# Side-chain edits in a minibinder against a *Streptococcus equi* bacteriocin

The target was a bacteriocin from *Streptococcus equi*.

Target sequence: MNERDLVQLIEQTLKDEEVQNNVTYRNLLEESLQQLSLKKPVYLVSTRLAGHISTYLMTNHYEAPKAIIVLAQSIASAPAKHRGLISIPFWLSNIFR

Starting binder sequence: EEEEEEEEEGVTEEQRALEPIIEVLAEFFNFLFLREIEIFQQFQEASDPRERRRLKRMLKRLWKLLRRIERIHYRAVREFQNQ

In silico complex, binder last:
């Protein structure tokens, strides 16, 4: 996913009224746009955004505006540069026990 | 033996070694996050209380794994910025 696509997704998500009425998501999305305008790497901005969405889902009884879920799906479905390296973390799951 | 300092975009040799690791951690996080979203959608659609409890347990375990990876990724990013 390139910078332009991520910006468009975030701006579309901000138009949703449930998102506008949620200070946490509104601020998160606006910060993400600012980071992109400062030319921060897209993969860092998108991963930070995904991490905050994941945490908010857990802390809000697994309820979220549908627009946020659509944004999350688009971020998570983006093509991976290093698909062949996904198997590396299998030994990390032993550490997480 | 001589040490070469690569000046490409102001990136040190240690930053160059860290960047692929940061990218792989981010991609692995996103792969697991996709799984979290898929299970979350199944939970929203499930009406059976037993299935809802099962999906909730899966979400909690997956969420804990995502937080661990996020912490490792955050530390790698901080190390990159401090070089």

Nothing was measured at the bench, and every structure and effect on binding described here is a computed prediction.

## A26P, I37V, I69A and H73F

For A26P, I37V, I69A and H73F together, predicted binding was lower than for the starting design, which remained the incumbent. In the binder's second helix, A26 had rested against target T47, whereas proline only grazed T47 and Y43. Binder V37 kept isoleucine's contact with target Q73 but no longer reached A72. In the third helix, F73 extended histidine's contact with target T47 to Y43 and L44, while binder position 69 made no lasting contact. The salt bridge from binder E23 to target K81 also disappeared. Proline lacks the amide hydrogen that a helix relies on, making it a plausible but unproven cause.

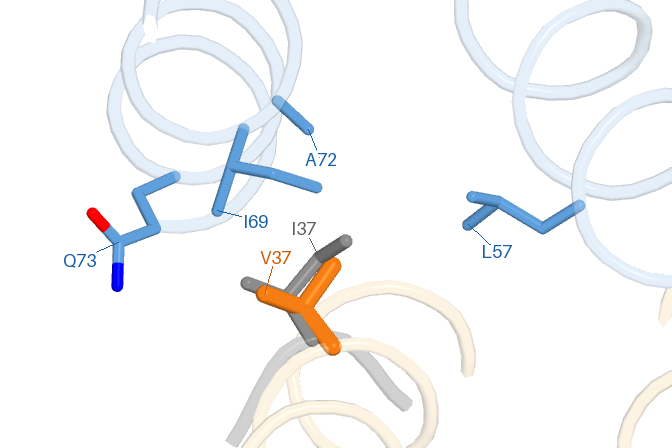
I37V is shown with the old side chain in gray, the new one in orange, and target L57, I69, A72 and Q73 in blue. Dashes in these pictures mark polar contacts in a single prediction; the text follows the consensus of the predictions, so the two can differ.

## E27A, F29K and L65A

When E27A, F29K and L65A were evaluated, the predicted effect on binding was strongly unfavorable, and the incumbent stayed. Binder E27 had hydrogen-bonded to target H82 and the backbone of K81, while F29 had covered target T47, A50 and G51. Binder L65 had no regular partner. The variant could not be placed reliably, so its contacts are unknown. Removing the carboxylate and putting a charge against a largely nonpolar patch could each have contributed.

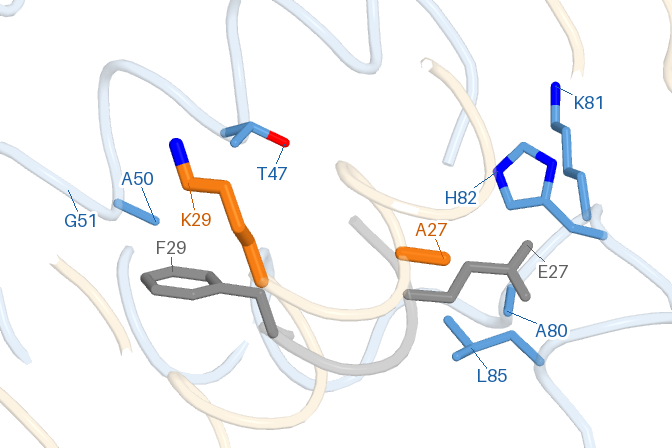
E27A and F29K are shown with target T47, A50, G51, A80, K81 and H82.

## I22V and E36V

With I22V and E36V, the binder was predicted to hold the target more loosely, and neither edit was kept. Binder V22 still met target Y43, as isoleucine had. Binder E36 had lain against target S54 and hydrogen-bonded to it, whereas valine merely brushed M58. Valine's side chain cannot accept a bond from a hydroxyl, which suggests position 36 as the costlier change, although neither was tried alone.

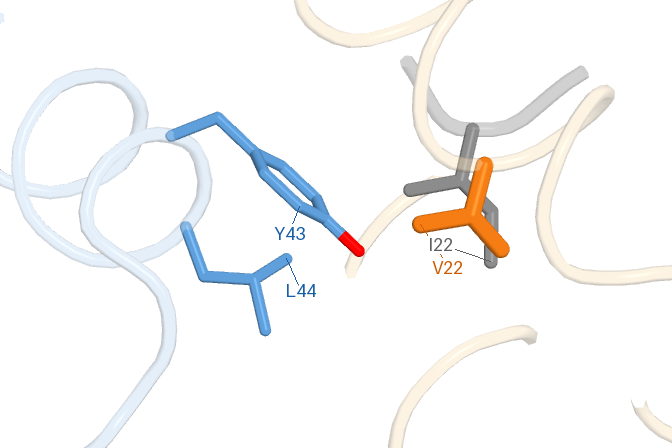
I22V is shown beside target Y43 and L44.

## N30Y, F33Y and R68H

Carrying N30Y, F33Y and R68H, the binder was expected to bind much as before, and the incumbent stood. Where binder N30 had made only glancing contacts, tyrosine hydrogen-bonded to target S46 and T47 and leaned on I75 and A76. Binder Y33 kept most of phenylalanine's packing, losing target I53 but bonding to the backbone of A50. Binder position 68 stayed out of contact. The new bonds may have been offset by the cost of burying hydroxyls, or by losses elsewhere, including the salt bridge to target K81.

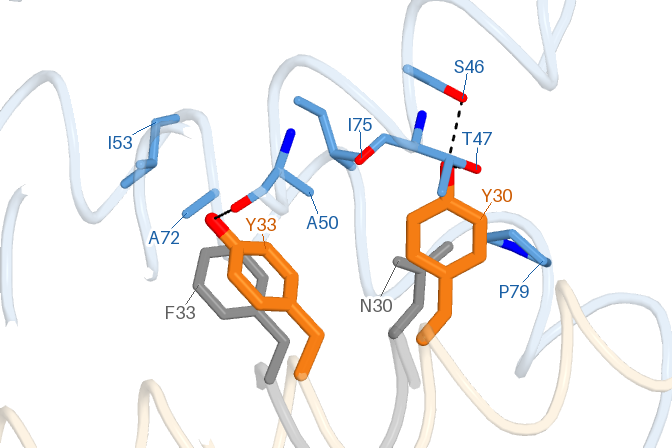
N30Y and F33Y are shown among target S46, T47, A50, I53, A72 and I75.

## L65V

For the L65V variant, the interface was modelled as binding about equally well, and the edit was not retained. Neither side chain engaged the target consistently, so exchanging one aliphatic residue for another probably had little to act on.

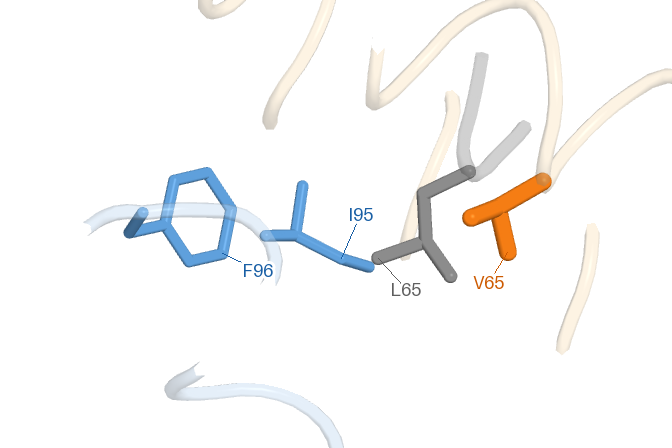
L65V is shown with target I95 and F96.

## Q41N

Taken on its own, Q41N was predicted to favor binding, and it entered the incumbent. Binder Q41 had hydrogen-bonded to target Q73, while the shorter asparagine only skimmed target I69 and Q73. Elsewhere, binder R67 gained a hydrogen bond to target T55, but that bond had also appeared with the neutral L65V. The contacts therefore do not explain the gain.

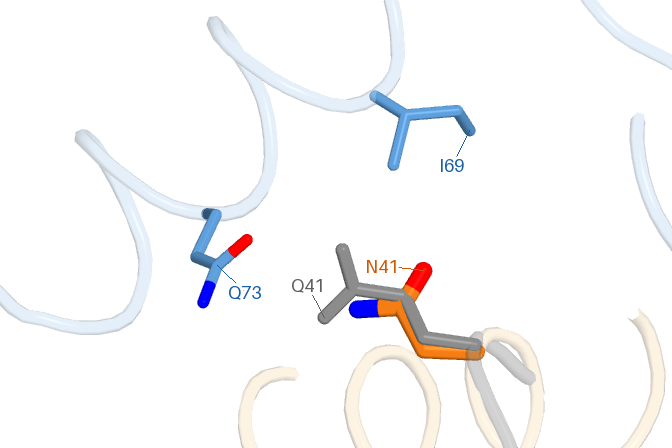
Q41N is shown near target I69 and Q73.

## I21Y and E70Y

For I21Y with E70Y, computed binding was higher, and both edits were carried forward. Binder position 21 had no stable contact before or after. Binder E70 had scarcely reached target G51, but tyrosine lay across T47, R48 and G51. Glycine leaves room on a helix surface for a flat ring, which can also rest along an arginine side chain. This packing is the likelier source of the gain, which came even though binder R67 lost its bonds to target S54 and T55.

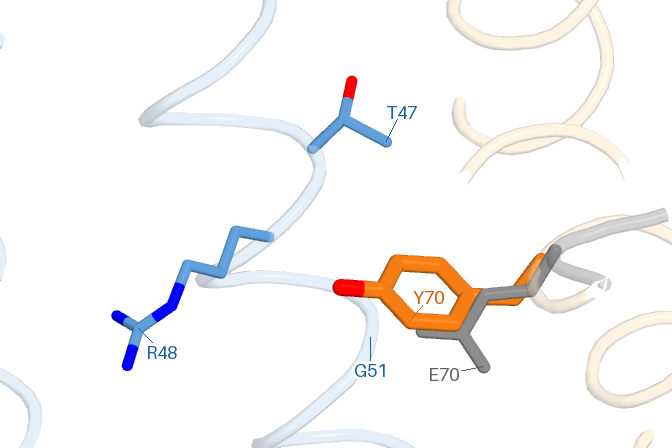
E70Y is shown with target T47, R48 and G51.

## V24G and F31H

The pair V24G and F31H was assessed as neutral for predicted binding and was set aside. Glycine gave up binder V24's contacts with target H82 and L85, and binder position 31 moved from target I86 to L85. Binder E27 lost hydrogen bonds to target K81 and H82, while F28 picked up target I88. Contacts along this stretch of the target thus seemed fairly interchangeable.

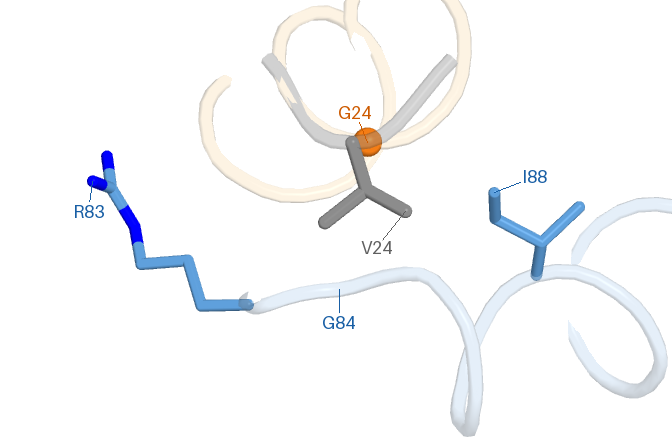
V24G is shown with target R83, G84 and I88, with the old binder superimposed on the new pose.

## F29L and L34N

With F29L and L34N, the binder's modelled grip was looser, and the incumbent was unchanged. Binder F29 had spanned target T47, A50 and G51, but leucine reached only T47. Binder N34 kept leucine's contact with target A76 and added a hydrogen bond to its backbone. Lost ring coverage may have outweighed that bond, though a polar amide beside alanine could have carried its own cost.

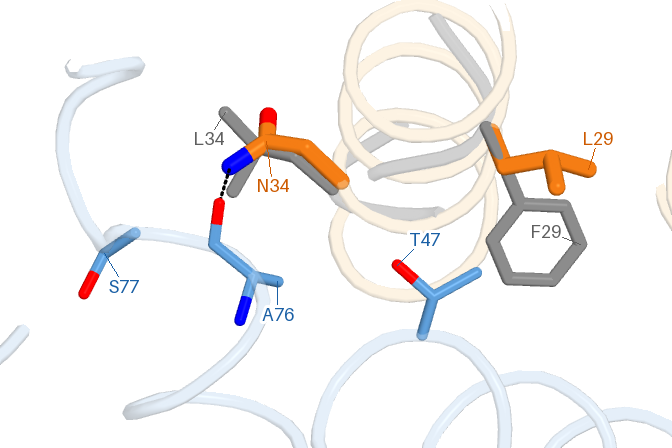
F29L and L34N are shown with target T47, A76 and S77, with the old binder overlaid on the new pose.

## E19M and H73F

Given E19M and H73F, the binder was predicted to bind more readily and became the incumbent. Binder M19 lightly touched target Y43, where glutamate had made no lasting contact. Binder F73 kept histidine's contact with target T47 and added L44, a natural partner for a nonpolar ring. H73F had also been part of the unfavorable first variant, so any benefit it brings was presumably outweighed there by the accompanying edits.

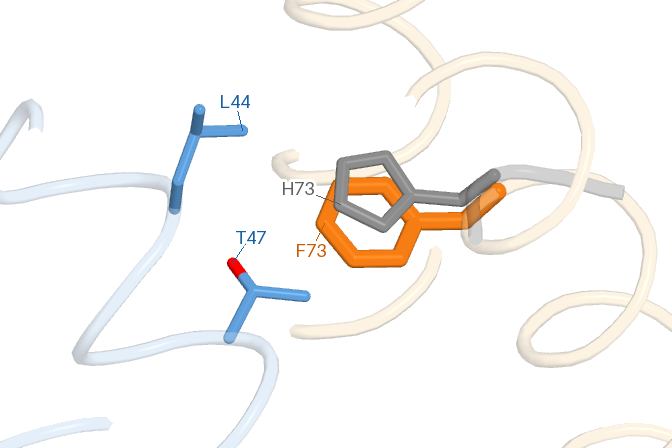
H73F is shown beside target L44 and T47.

## E2V, E5A and F40G

For the variant with E2V, E5A and F40G, the interface was computed to bind better, and all three edits were kept. Binder positions 2 and 5, in the first helix, had no persistent contacts in either form. Binder F40 had pressed against target L57, Y62 and I69, whereas glycine hardly met Y62. The binder shifted its pose, so that E36 now packed against and hydrogen-bonded to target Y62, while binder A26 drew back from target Y43 and T47. Removing the ring may have allowed a better overall fit, although the other edits also reduced the binder's negative charge.

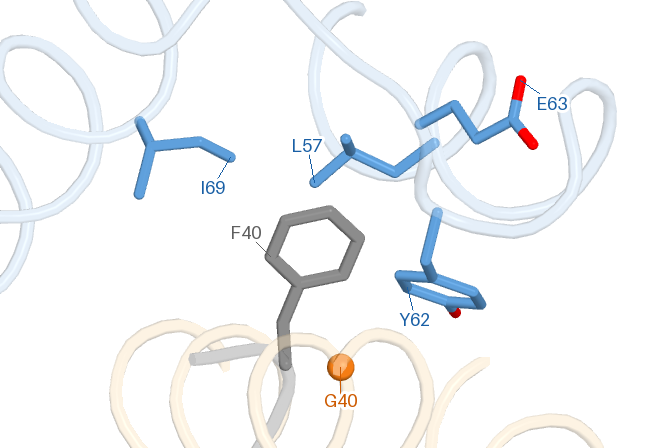
F40G is shown with target L57, Y62, E63 and I69.

## V11Y, W63H and V77H

Taken as a set, V11Y, W63H and V77H appeared neutral for predicted binding and were not adopted. Binder position 11, in a loop, remained without a partner. Binder W63 had covered target S54, T55 and M58, and histidine gave up T55 while hydrogen-bonding to S54. Binder H77 kept valine's contact with target L44 and bonded to Y43. These bonds may only have repaid the cost of taking polar groups out of water.

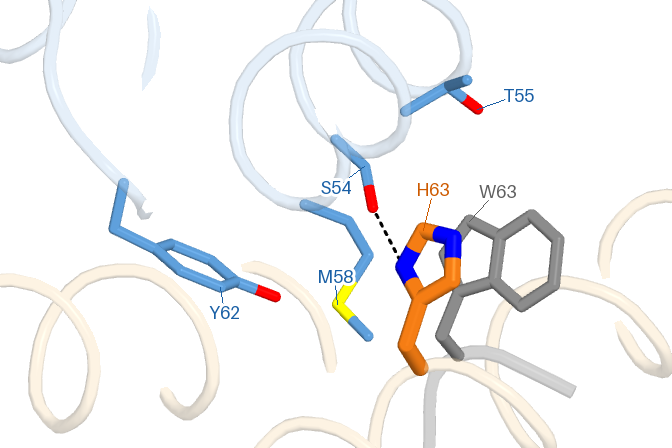
W63H is shown with target S54, T55, M58 and Y62.

## L59A and Y74N

For L59A with Y74N, predicted binding held steady, and so did the incumbent. Alanine at binder position 59 still met target Y62, suggesting that leucine's bulk was unnecessary. Binder Y74 had only grazed target R48, so little was surrendered when asparagine lost that contact.

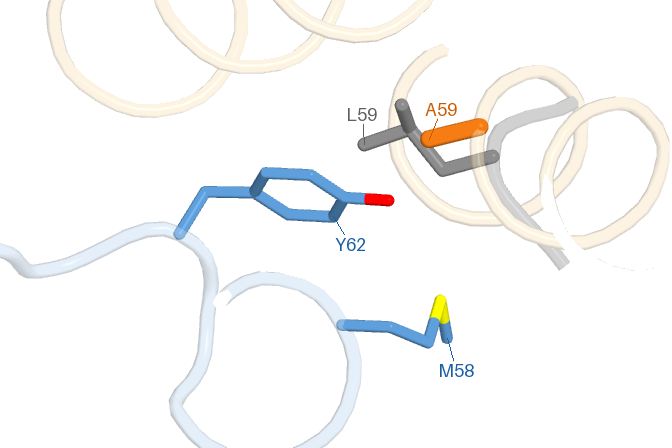
L59A is shown near target M58 and Y62.

## W63H

When W63H was evaluated alone, the prediction was neutral, and tryptophan stayed. Histidine again kept the packing against target S54 and M58 and exchanged contact with T55 for a hydrogen bond to S54. With no other edit to mask it, the smaller polar ring looked like an even trade.

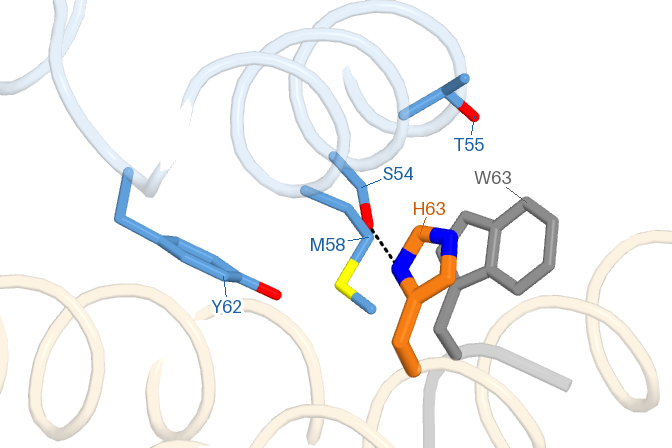
W63H is shown among target S54, T55, M58 and Y62.

## E23K, F33V, Q44W and L62G

With E23K, F33V, Q44W and L62G, the binder was predicted to bind far more loosely, and the variant was dropped. No dependable bound arrangement emerged, leaving only the old contacts as evidence. Binder F33 had nestled among target A50, I53, S54, A72 and A76, a site that valine probably could not fill as phenylalanine or tyrosine did. Binder Q44 had bonded to the backbone of target H61 and lain against Y62 and E63, and binder E23 had touched target H82. Binder L62 had no regular contact, but glycine could have weakened its helix. The loss cannot be assigned to any one edit.

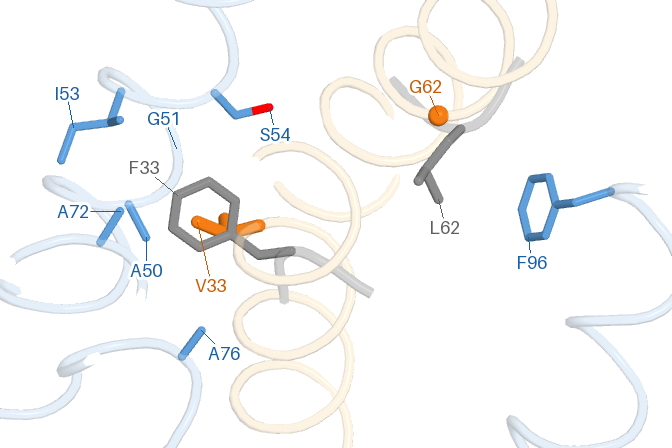
F33V and L62G are shown with target A50, I53, S54, A72, A76 and F96, with the variant superimposed on the earlier pose.

## A17R, A26I, N41Q and L59A

Bearing A17R, A26I, N41Q and L59A, the binder was expected to bind more readily and replaced the incumbent. Binder A26 had been only marginally in contact with target T47, whereas isoleucine settled against the ring of Y43. Binder position 17 stayed out of contact, and A59 still met target Y62. The restored binder Q41 skimmed target I69 and Q73 as asparagine had, without regaining its hydrogen bond. The added nonpolar reach of A26I is the most plausible explanation, though it was not isolated.

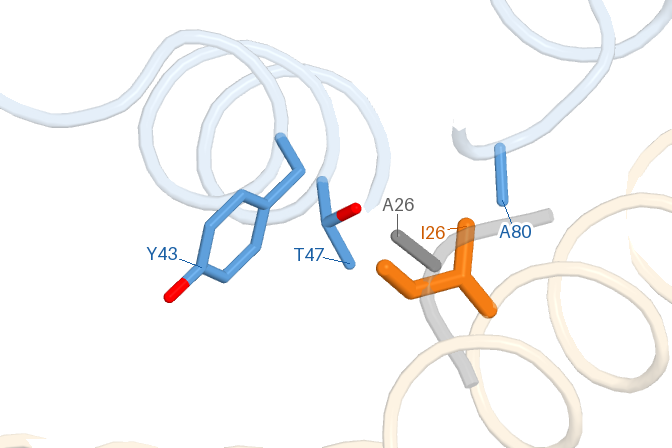
A26I is shown with target Y43, T47 and A80.

## The resulting design

This variant was the best overall, with a confidently modelled interface and predicted binding far better than at the start. It carried E2V, E5A, A17R, E19M, I21Y, A26I, F40G, L59A, E70Y and H73F.

Final sequence: EVEEAEEEEGVTEEQRRLMPYIEVLIEFFNFLFLREIEIGQQFQEASDPRERRRLKRMAKRLWKLLRRIYRIFYRAVREFQNQ

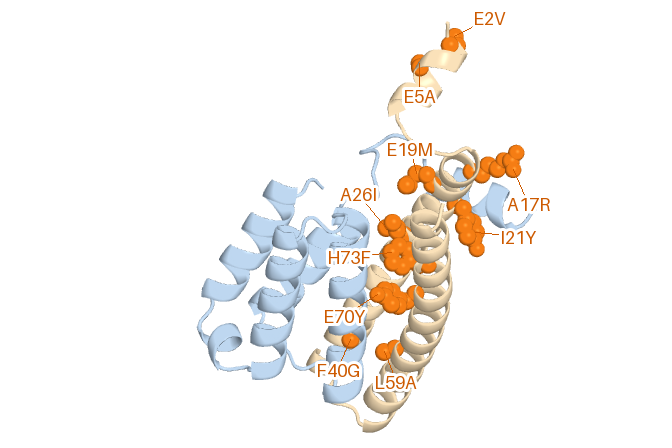
The whole final complex is shown with the target in pale blue, the binder in pale orange, and side chains that differ from the start as orange spheres.

## What the target wants from a binder

The predictions favored aromatic side chains against the target's helices. Binder F29 covered target T47 and A50, and binder F33 sat among target A50, I53, S54 and A72. From the third helix, Y70 and F73 spread over target Y43, L44, T47 and R48, supported by aliphatic residues at binder positions 22, 26 and 37.

The favored design also kept polar groups with defined partners: binder E27 with the backbone of target A80, binder E36 with target S54 and Y62, and binder Q44 with the backbone of target H61. Binder position 63 accepted tryptophan or histidine, and positions 40 and 59 did not need bulk.

The predictions argued against combinations that removed the ring at binder position 29 or 33, put valine at 36 or 37, or introduced proline at 26, although each warning rests on edits made together. Extra hydrogen bonds often brought no predicted gain, whereas broader packing around target Y43 to R48 accompanied several improvements.